Scientist: The target is a plasmid stabilisation system protein from Shewanella: MNNALEILYTEAFKADVKIAINWKSKVIGLAEARDLIKGLLRDIDNQIRLFPESGSQIDFVPIGVHYSALLKGDYRAVYKIEQDSSGKMTIYLLMFCHQRMDYQTLMRQRHMMKIMNK

The starting minibinder is: DPAFSRWTFEEFLEEVDDDDDEDVIRIAFRIFLRWIADDDDEDLAALFANFTLEDYMDYLARHFQ

Folding the sequences together gives this model.
């Protein structure tokens, strides 16, 4: 029996995670970076599945589009929530970045490039 | 090409562990270049006209401090 919530991963989000692991590995080693980032990803997955609307609202995009952000450790995941007419909720994971990255500028630019419109 | 995948969380973690990171980084680099080229800022597009993968990796390092 499936819940009416589905999580989808963009290629940009996957690339972001791989890049984050790669750069973190230069500080703490590859195995440790993988463990750290995967643990954060598990915390993010758990929170979204339990409380999909608990993230902070992002206002740097056009009115009427809801983006959410979760900060876990030193990293931020950005996602979009869509509900269809049947009440099914679809979560699109769009960006994963270090908290010091100017993610609002990147999200605005990615939105203009249509990567985030899928 | 689809912009997203219907992996389970565990399948996504396996995708993240794929050692072929060069292909993923090159895809991200190509997306970045298309992002710059589609912007209305012609001066920015000209600045990045000869931008290499190595330059992109240095750019990311500055943003991941």

Where is the site?

Colleague: It spans the target's first strand and the following helix, roughly I7 to R49, plus a later stretch from Y92 to K114. All structures and changes in binding here are predictions, not measurements. The start is our working design until a mutant scores above it, and it has no reliable placement on the target.

Scientist: What does P2I do, near the binder's N-terminus?

Colleague: With no settled pose, P2 has no known partners. The edit is predicted to be harmless but no help, and the pose stays uncertain.

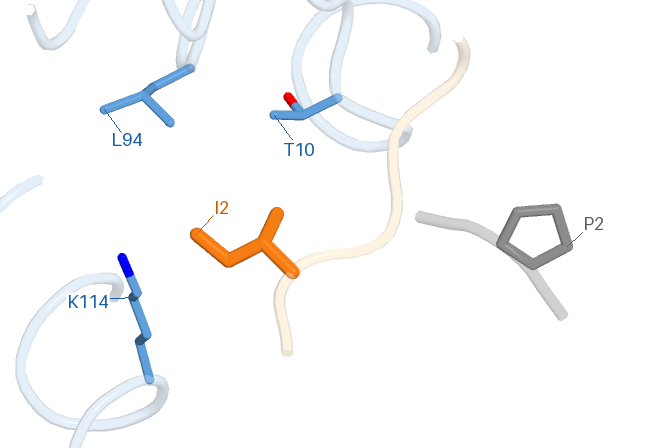
P2I near target T10, L94 and K114, with the old binder laid onto the new pose; old side chains are gray, new ones orange and target residues blue. In every panel, a dashed line is a polar contact in that particular model; the text counts only contacts that most of the models share.

Scientist: And F9L/F12Y/L60I/Q65E, in helices 1 and 4 and the tail?

Colleague: That mutant scores below the start. Neither has a dependable pose, so contacts cannot say why.

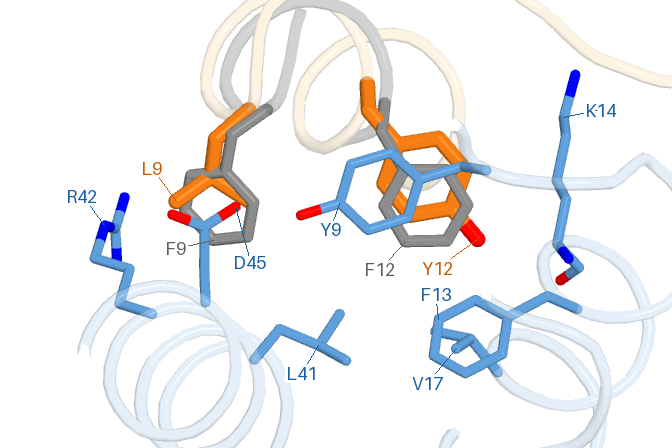
F12Y and F9L with target Y9, F13, V17 and L41.

Scientist: What about F12Y alone?

Colleague: It is predicted to be harmful, still without a firm pose. It adds only a hydroxyl, so this position may prefer a purely nonpolar ring.

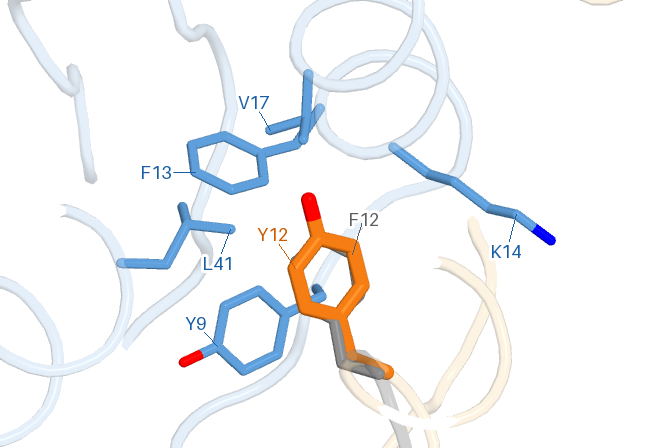
F12Y with target Y9, F13, K14, V17 and L41.

Scientist: F9D/E10Q/D18W alters helix 1 and the loop after it. How does it fare?

Colleague: It scores below the start and remains unplaced. Trading a ring for a charge could be costly, but the edits cannot be separated.

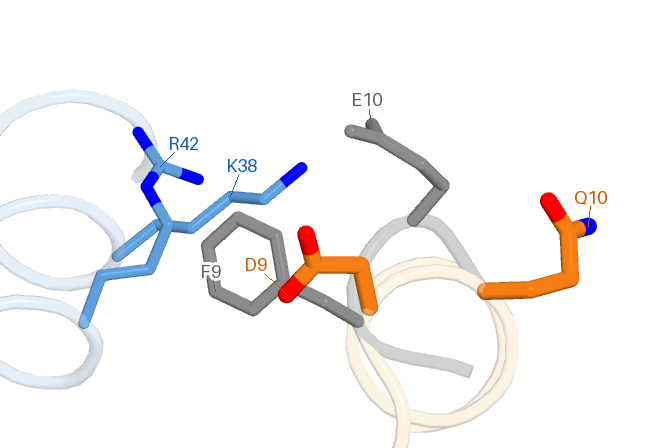
F9D and E10Q near target K38 and R42, with the old binder laid onto the new pose.

Scientist: And W7Y, in the opening loop?

Colleague: It scores level with the start. The smaller ring alone does not settle the pose.

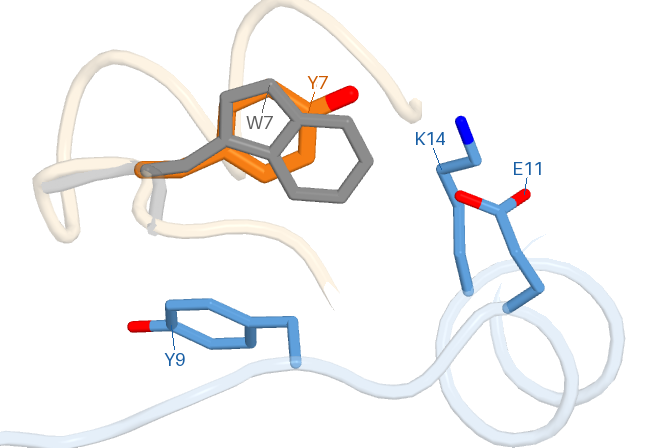
W7Y with target Y9, E11 and K14.

Scientist: Suppose it comes as W7Y/L44Y/Y59W/F64Y, adding changes in helix 3, helix 4 and the tail?

Colleague: That is predicted to be helpful and becomes the working design, with a credible pose. Binder Y7 rests on target Y9, W59 on target M101 and L106, and Y64 on target A20, W23, H98 and M101. Binder Y44 only grazes target R110 and M112. Large rings covering nonpolar surface may anchor the binder, though no single edit can be credited.

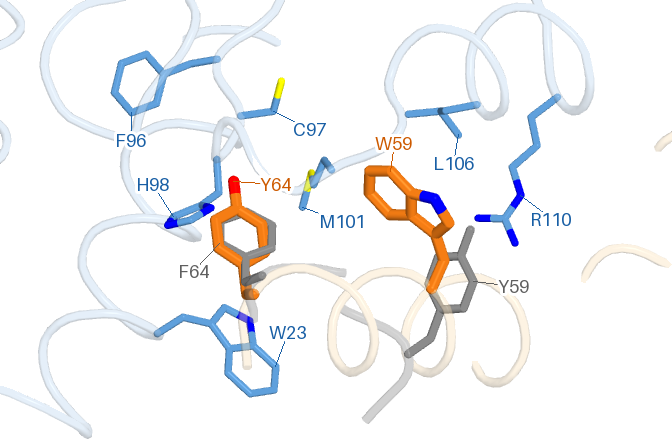
F64Y and Y59W with target W23, H98, M101 and L106.

Scientist: What about L13K/Y44A/F51L?

Colleague: Binder L13 lies against target K38 and L41, Y44 has that light touch, and F51 has no steady partner. The mutant scores below the working design, and the pose becomes unreliable. A lysine beside target K38 could be repelled, which is one possible cause.

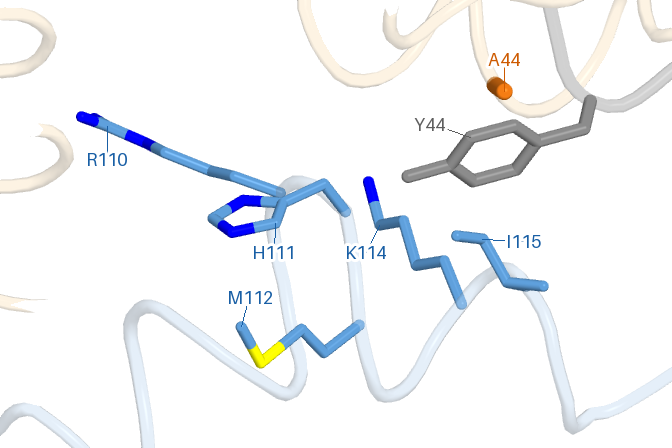
Y44A near target R110, M112 and K114, with the mutant laid onto the earlier pose.

Scientist: And R6E/D18S/F48Y?

Colleague: Binder R6 forms a salt bridge with target E6 and leans on target L8, while D18 and F48 brush target K18 and Q109, respectively. The mutant is predicted to be harmless. The new glutamate lies on target L8 and Y92, S18 hydrogen-bonds to target K18, and Y48 has no lasting contact. The salt bridge seems dispensable, or its loss is offset.

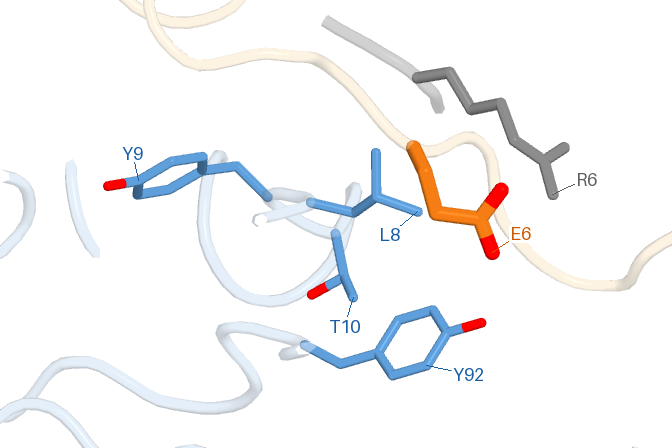
R6E with target L8, T10 and Y92, with the old binder laid onto the new pose.

Scientist: How about F4M/D43N/F48M/L60Q?

Colleague: Binder F4 covers target L8, T10 and Y92, D43 has no steady partner, F48 brushes target Q109, and L60 meets target I19. The mutant scores about the same. The pose shifts, M4 and M48 hold no contact, N43 skims target N117, and Q60 still reaches target I19. Binder R6 moves onto target Y92, perhaps standing in for the lost ring.

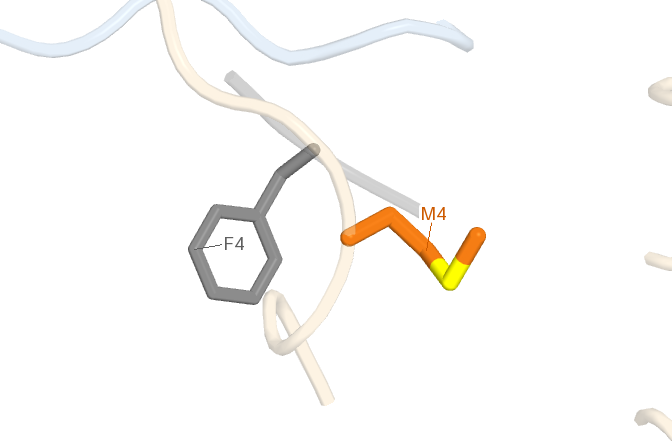
F4M, with the old binder laid onto the new pose and no target residue close enough to draw.

Scientist: And F4S/A28G/A61D?

Colleague: Besides F4's strand contacts, binder A28 sits against target I19 and A61 grazes target W23. Again the prediction is essentially unchanged. S4 lets go, G28 skims target A15 and I19, and D61 hydrogen-bonds to target W23. Binder R6 picks up target T10 and Y92, so F4 again looks replaceable.

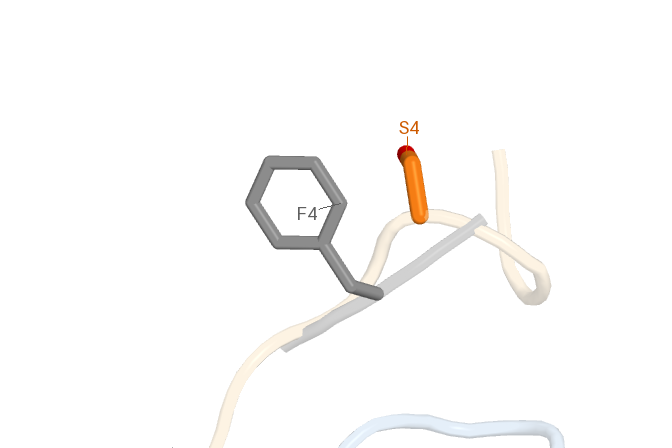
F4S, with the old binder laid onto the new pose and no target residue near enough to show.

Scientist: What happens with S5R/V24G/H63Q?

Colleague: Binder S5 pairs its backbone with target Y9 and hydrogen-bonds to target E11. V24, in helix 2, contacts target K18 and I19, and H63 contacts target M101. This mutant scores above the working design and replaces it. The pose shifts: binder R5 pairs backbones with target E11, and Y7 with target Y9, while G24 and Q63 touch only lightly. The loop may fit the strand better, but similar pairing appeared with R6E/D18S/F48Y without a gain, so it cannot be the whole explanation.

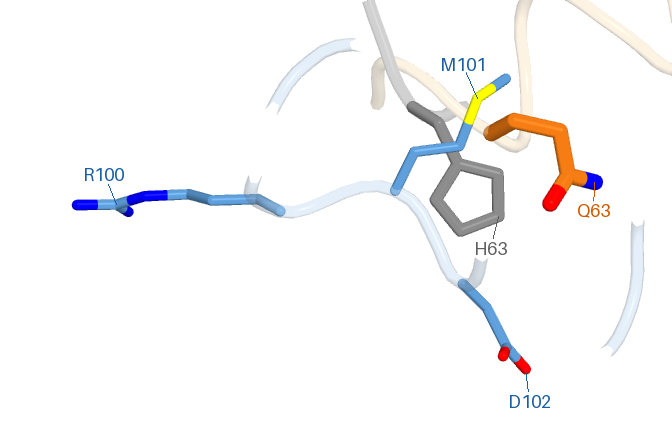
H63Q with target R100, M101 and D102.

Scientist: And E15D/A61G/Y64F?

Colleague: Binder E15 has a salt bridge to target K14 and a backbone hydrogen bond to target K18. A61 now rests on target W23, and Y64 on target M101. The set is predicted to be harmful. D15 keeps those bonds and F64 reaches target W23, H98 and M101, but G61 loosens and binder W35 leaves target R110. Glycine and aspartate both favor helices less than what they replace, which may matter.

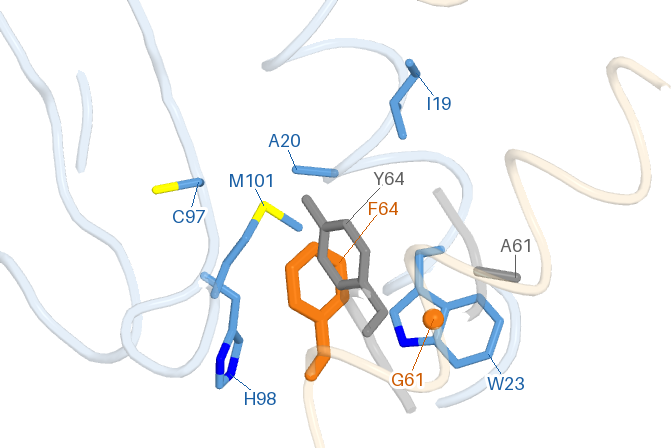
Y64F and A61G with target I19, W23, H98 and M101.

Scientist: What about L13K/V16A/Y64Q?

Colleague: Binder L13 touches target K38, V16 touches target V17 and K38, and Y64 touches target M101. The mutant scores far below the working design, with no trustworthy pose. Nonpolar surface goes at both ends of the interface. Both L13K mutants lose the pose, which casts suspicion on that edit without isolating it.

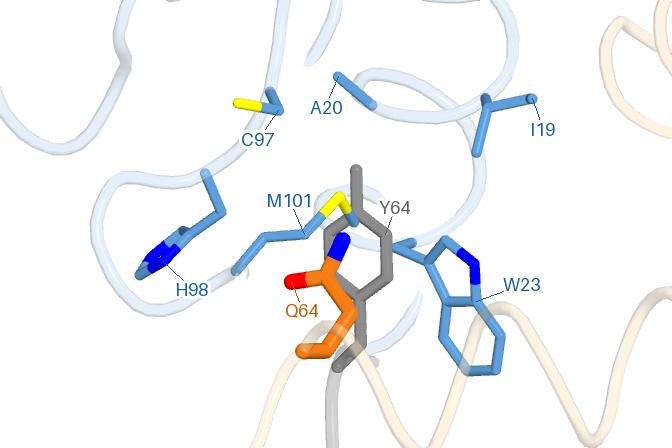
Y64Q with target I19, W23, H98 and M101.

Scientist: And I25E alone, in helix 2?

Colleague: Binder I25 lies against target I19. The edit is predicted to be very helpful and joins the working design. E25 keeps that contact and adds a hydrogen bond to target N22. Binder M57 settles onto target I19 and W23, and L60 onto W23, though V16 leaves target K38. Glutamate probably suits this boundary, its carbon stem meeting the isoleucine and its tip the amide, and it may help seat helix 4.

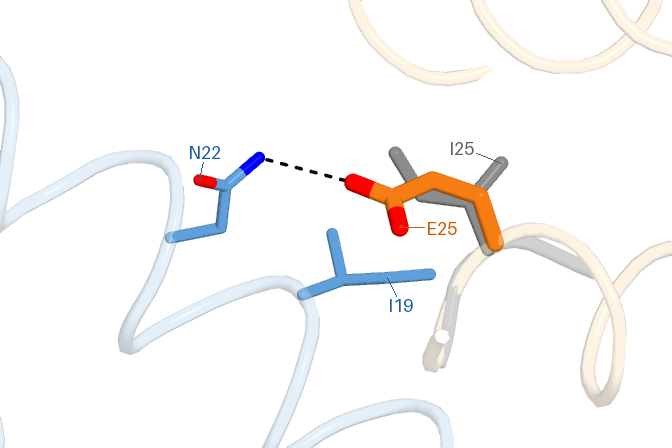
I25E with target I19 and N22.

Scientist: How does Y7R/F9Y/L60M/Q63I fare?

Colleague: Binder Y7 contacts target Y9, E11 and K14, with hydrogen bonds to each. F9 sits among target Y9, L41, R42 and D45, and L60 among target I19, W23 and M101. Q63 pairs backbones with target D102 and touches target L106. The mutant scores far below the working design and cannot be placed reliably. Several well-fitted residues change together, so the blame cannot be assigned.

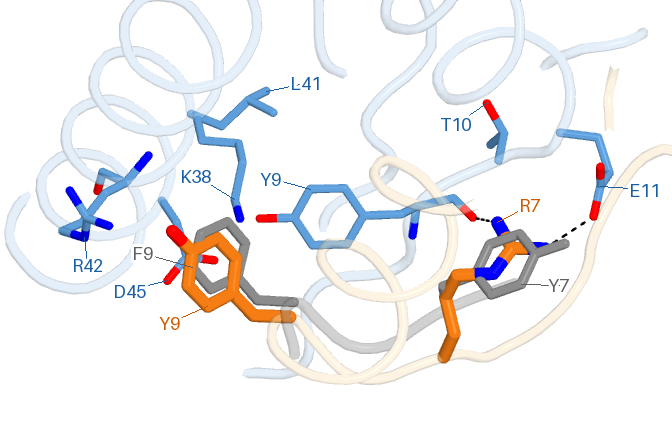
Y7R and F9Y with target Y9, E11, L41, R42 and D45.

Scientist: And W35L, in helix 2?

Colleague: Binder W35 spans target A12 and R110, and has a backbone hydrogen bond to target H111. The prediction is that the edit is harmful. Leucine touches only target I115, while binder M57 loses target W23 and Q65 comes off target D102. The broad indole likely bridges two target segments that leucine cannot.

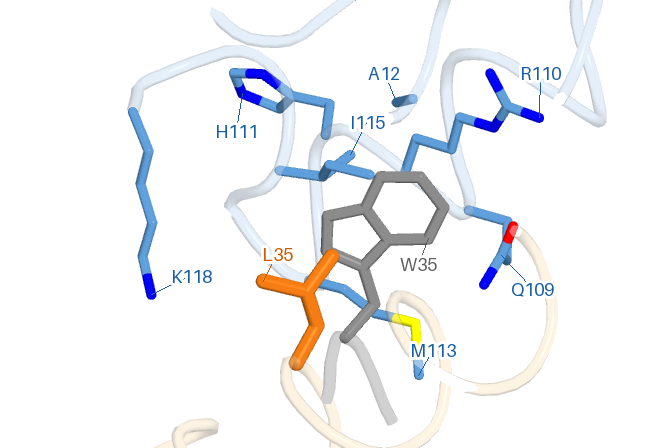
W35L with target A12, R110, H111 and I115.

Scientist: What about Y7W/E10D/Y44F?

Colleague: Binder Y7 has its hydrogen-bond network, E10 has no steady partner, and Y44 now rests on target Q109. The mutant scores below the working design. W7 still meets target Y9 and K14 but loses the hydrogen bonds, and F44 merely grazes target M113. D10 gains a salt bridge to target R42, apparently too little to compensate. Tyrosine at binder position 7 may matter only once the pose is established, since W7Y alone made no difference at the start.

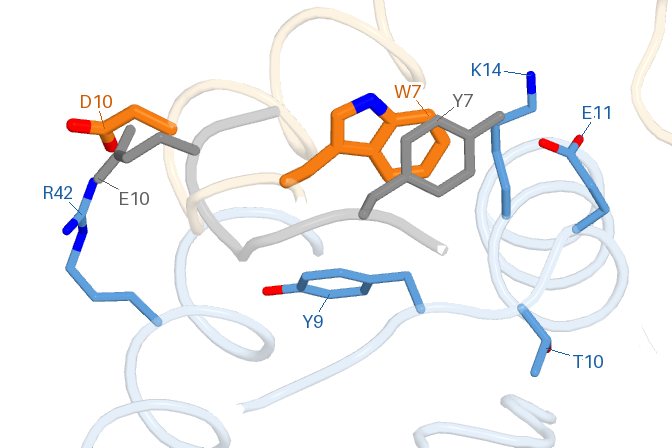
Y7W and E10D with target Y9, E11, K14 and R42.

Scientist: And P2Y/E10P/F12A/L60Y?

Colleague: Binder P2 brushes target E11, E10 is free, F12 nestles among target Y9, F13, K14, V17 and L41, and L60 meets target I19, W23 and M101. This set is predicted to be very harmful. A12 retains only a faint touch on target Y9, and P10 remains unpartnered. Y2 finds target I115, and Y60 trades target I19 for L106. Emptying the phenylalanine's pocket and putting proline in helix 1 are both plausible causes.

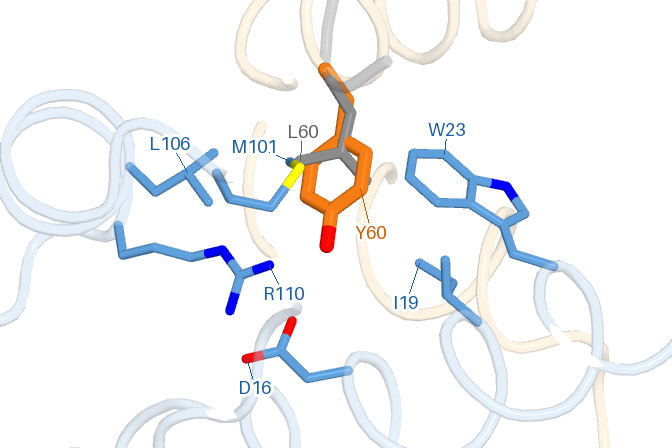
L60Y with target I19, W23, M101 and L106.

Scientist: Which design is best overall?

Colleague: The one carrying S5R/W7Y/V24G/I25E/L44Y/Y59W/H63Q/F64Y. It scores far above the start, with a confident predicted interface: DPAFRRYTFEEFLEEVDDDDDEDGERIAFRIFLRWIADDDDEDYAALFANFTLEDYMDWLARQYQ

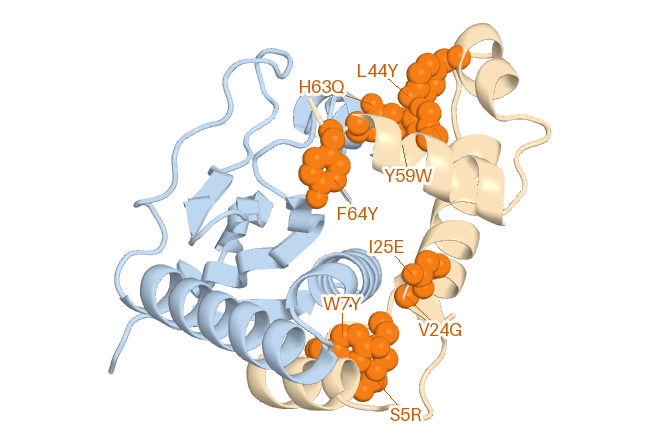
The final complex, with the target pale blue, the binder pale orange and side chains that differ from the start as orange spheres.

Scientist: So what does this target want from a binder?

Colleague: The predictions favor nonpolar anchors with polar edges. Binder F9 and F12 cover the patch around target Y9 and L41, with Y7 hydrogen-bonding alongside. W35 reaches from target A12 to R110, and M57, W59, L60 and Y64 cover target I19, W23, M101 and L106. At the rim, binder E25 meets target N22, while acidic E15, D17, D19, D21 and D40 pair with the target's lysines and R34.

Single edits give the firmest guidance: glutamate at binder position 25, tryptophan over leucine at 35, and phenylalanine over tyrosine at 12. Combined edits suggest avoiding lysine at 13, proline in helix 1, and replacement of F9, Y7 or Y64. Binder positions 2, 4 and 48 look comparatively tolerant.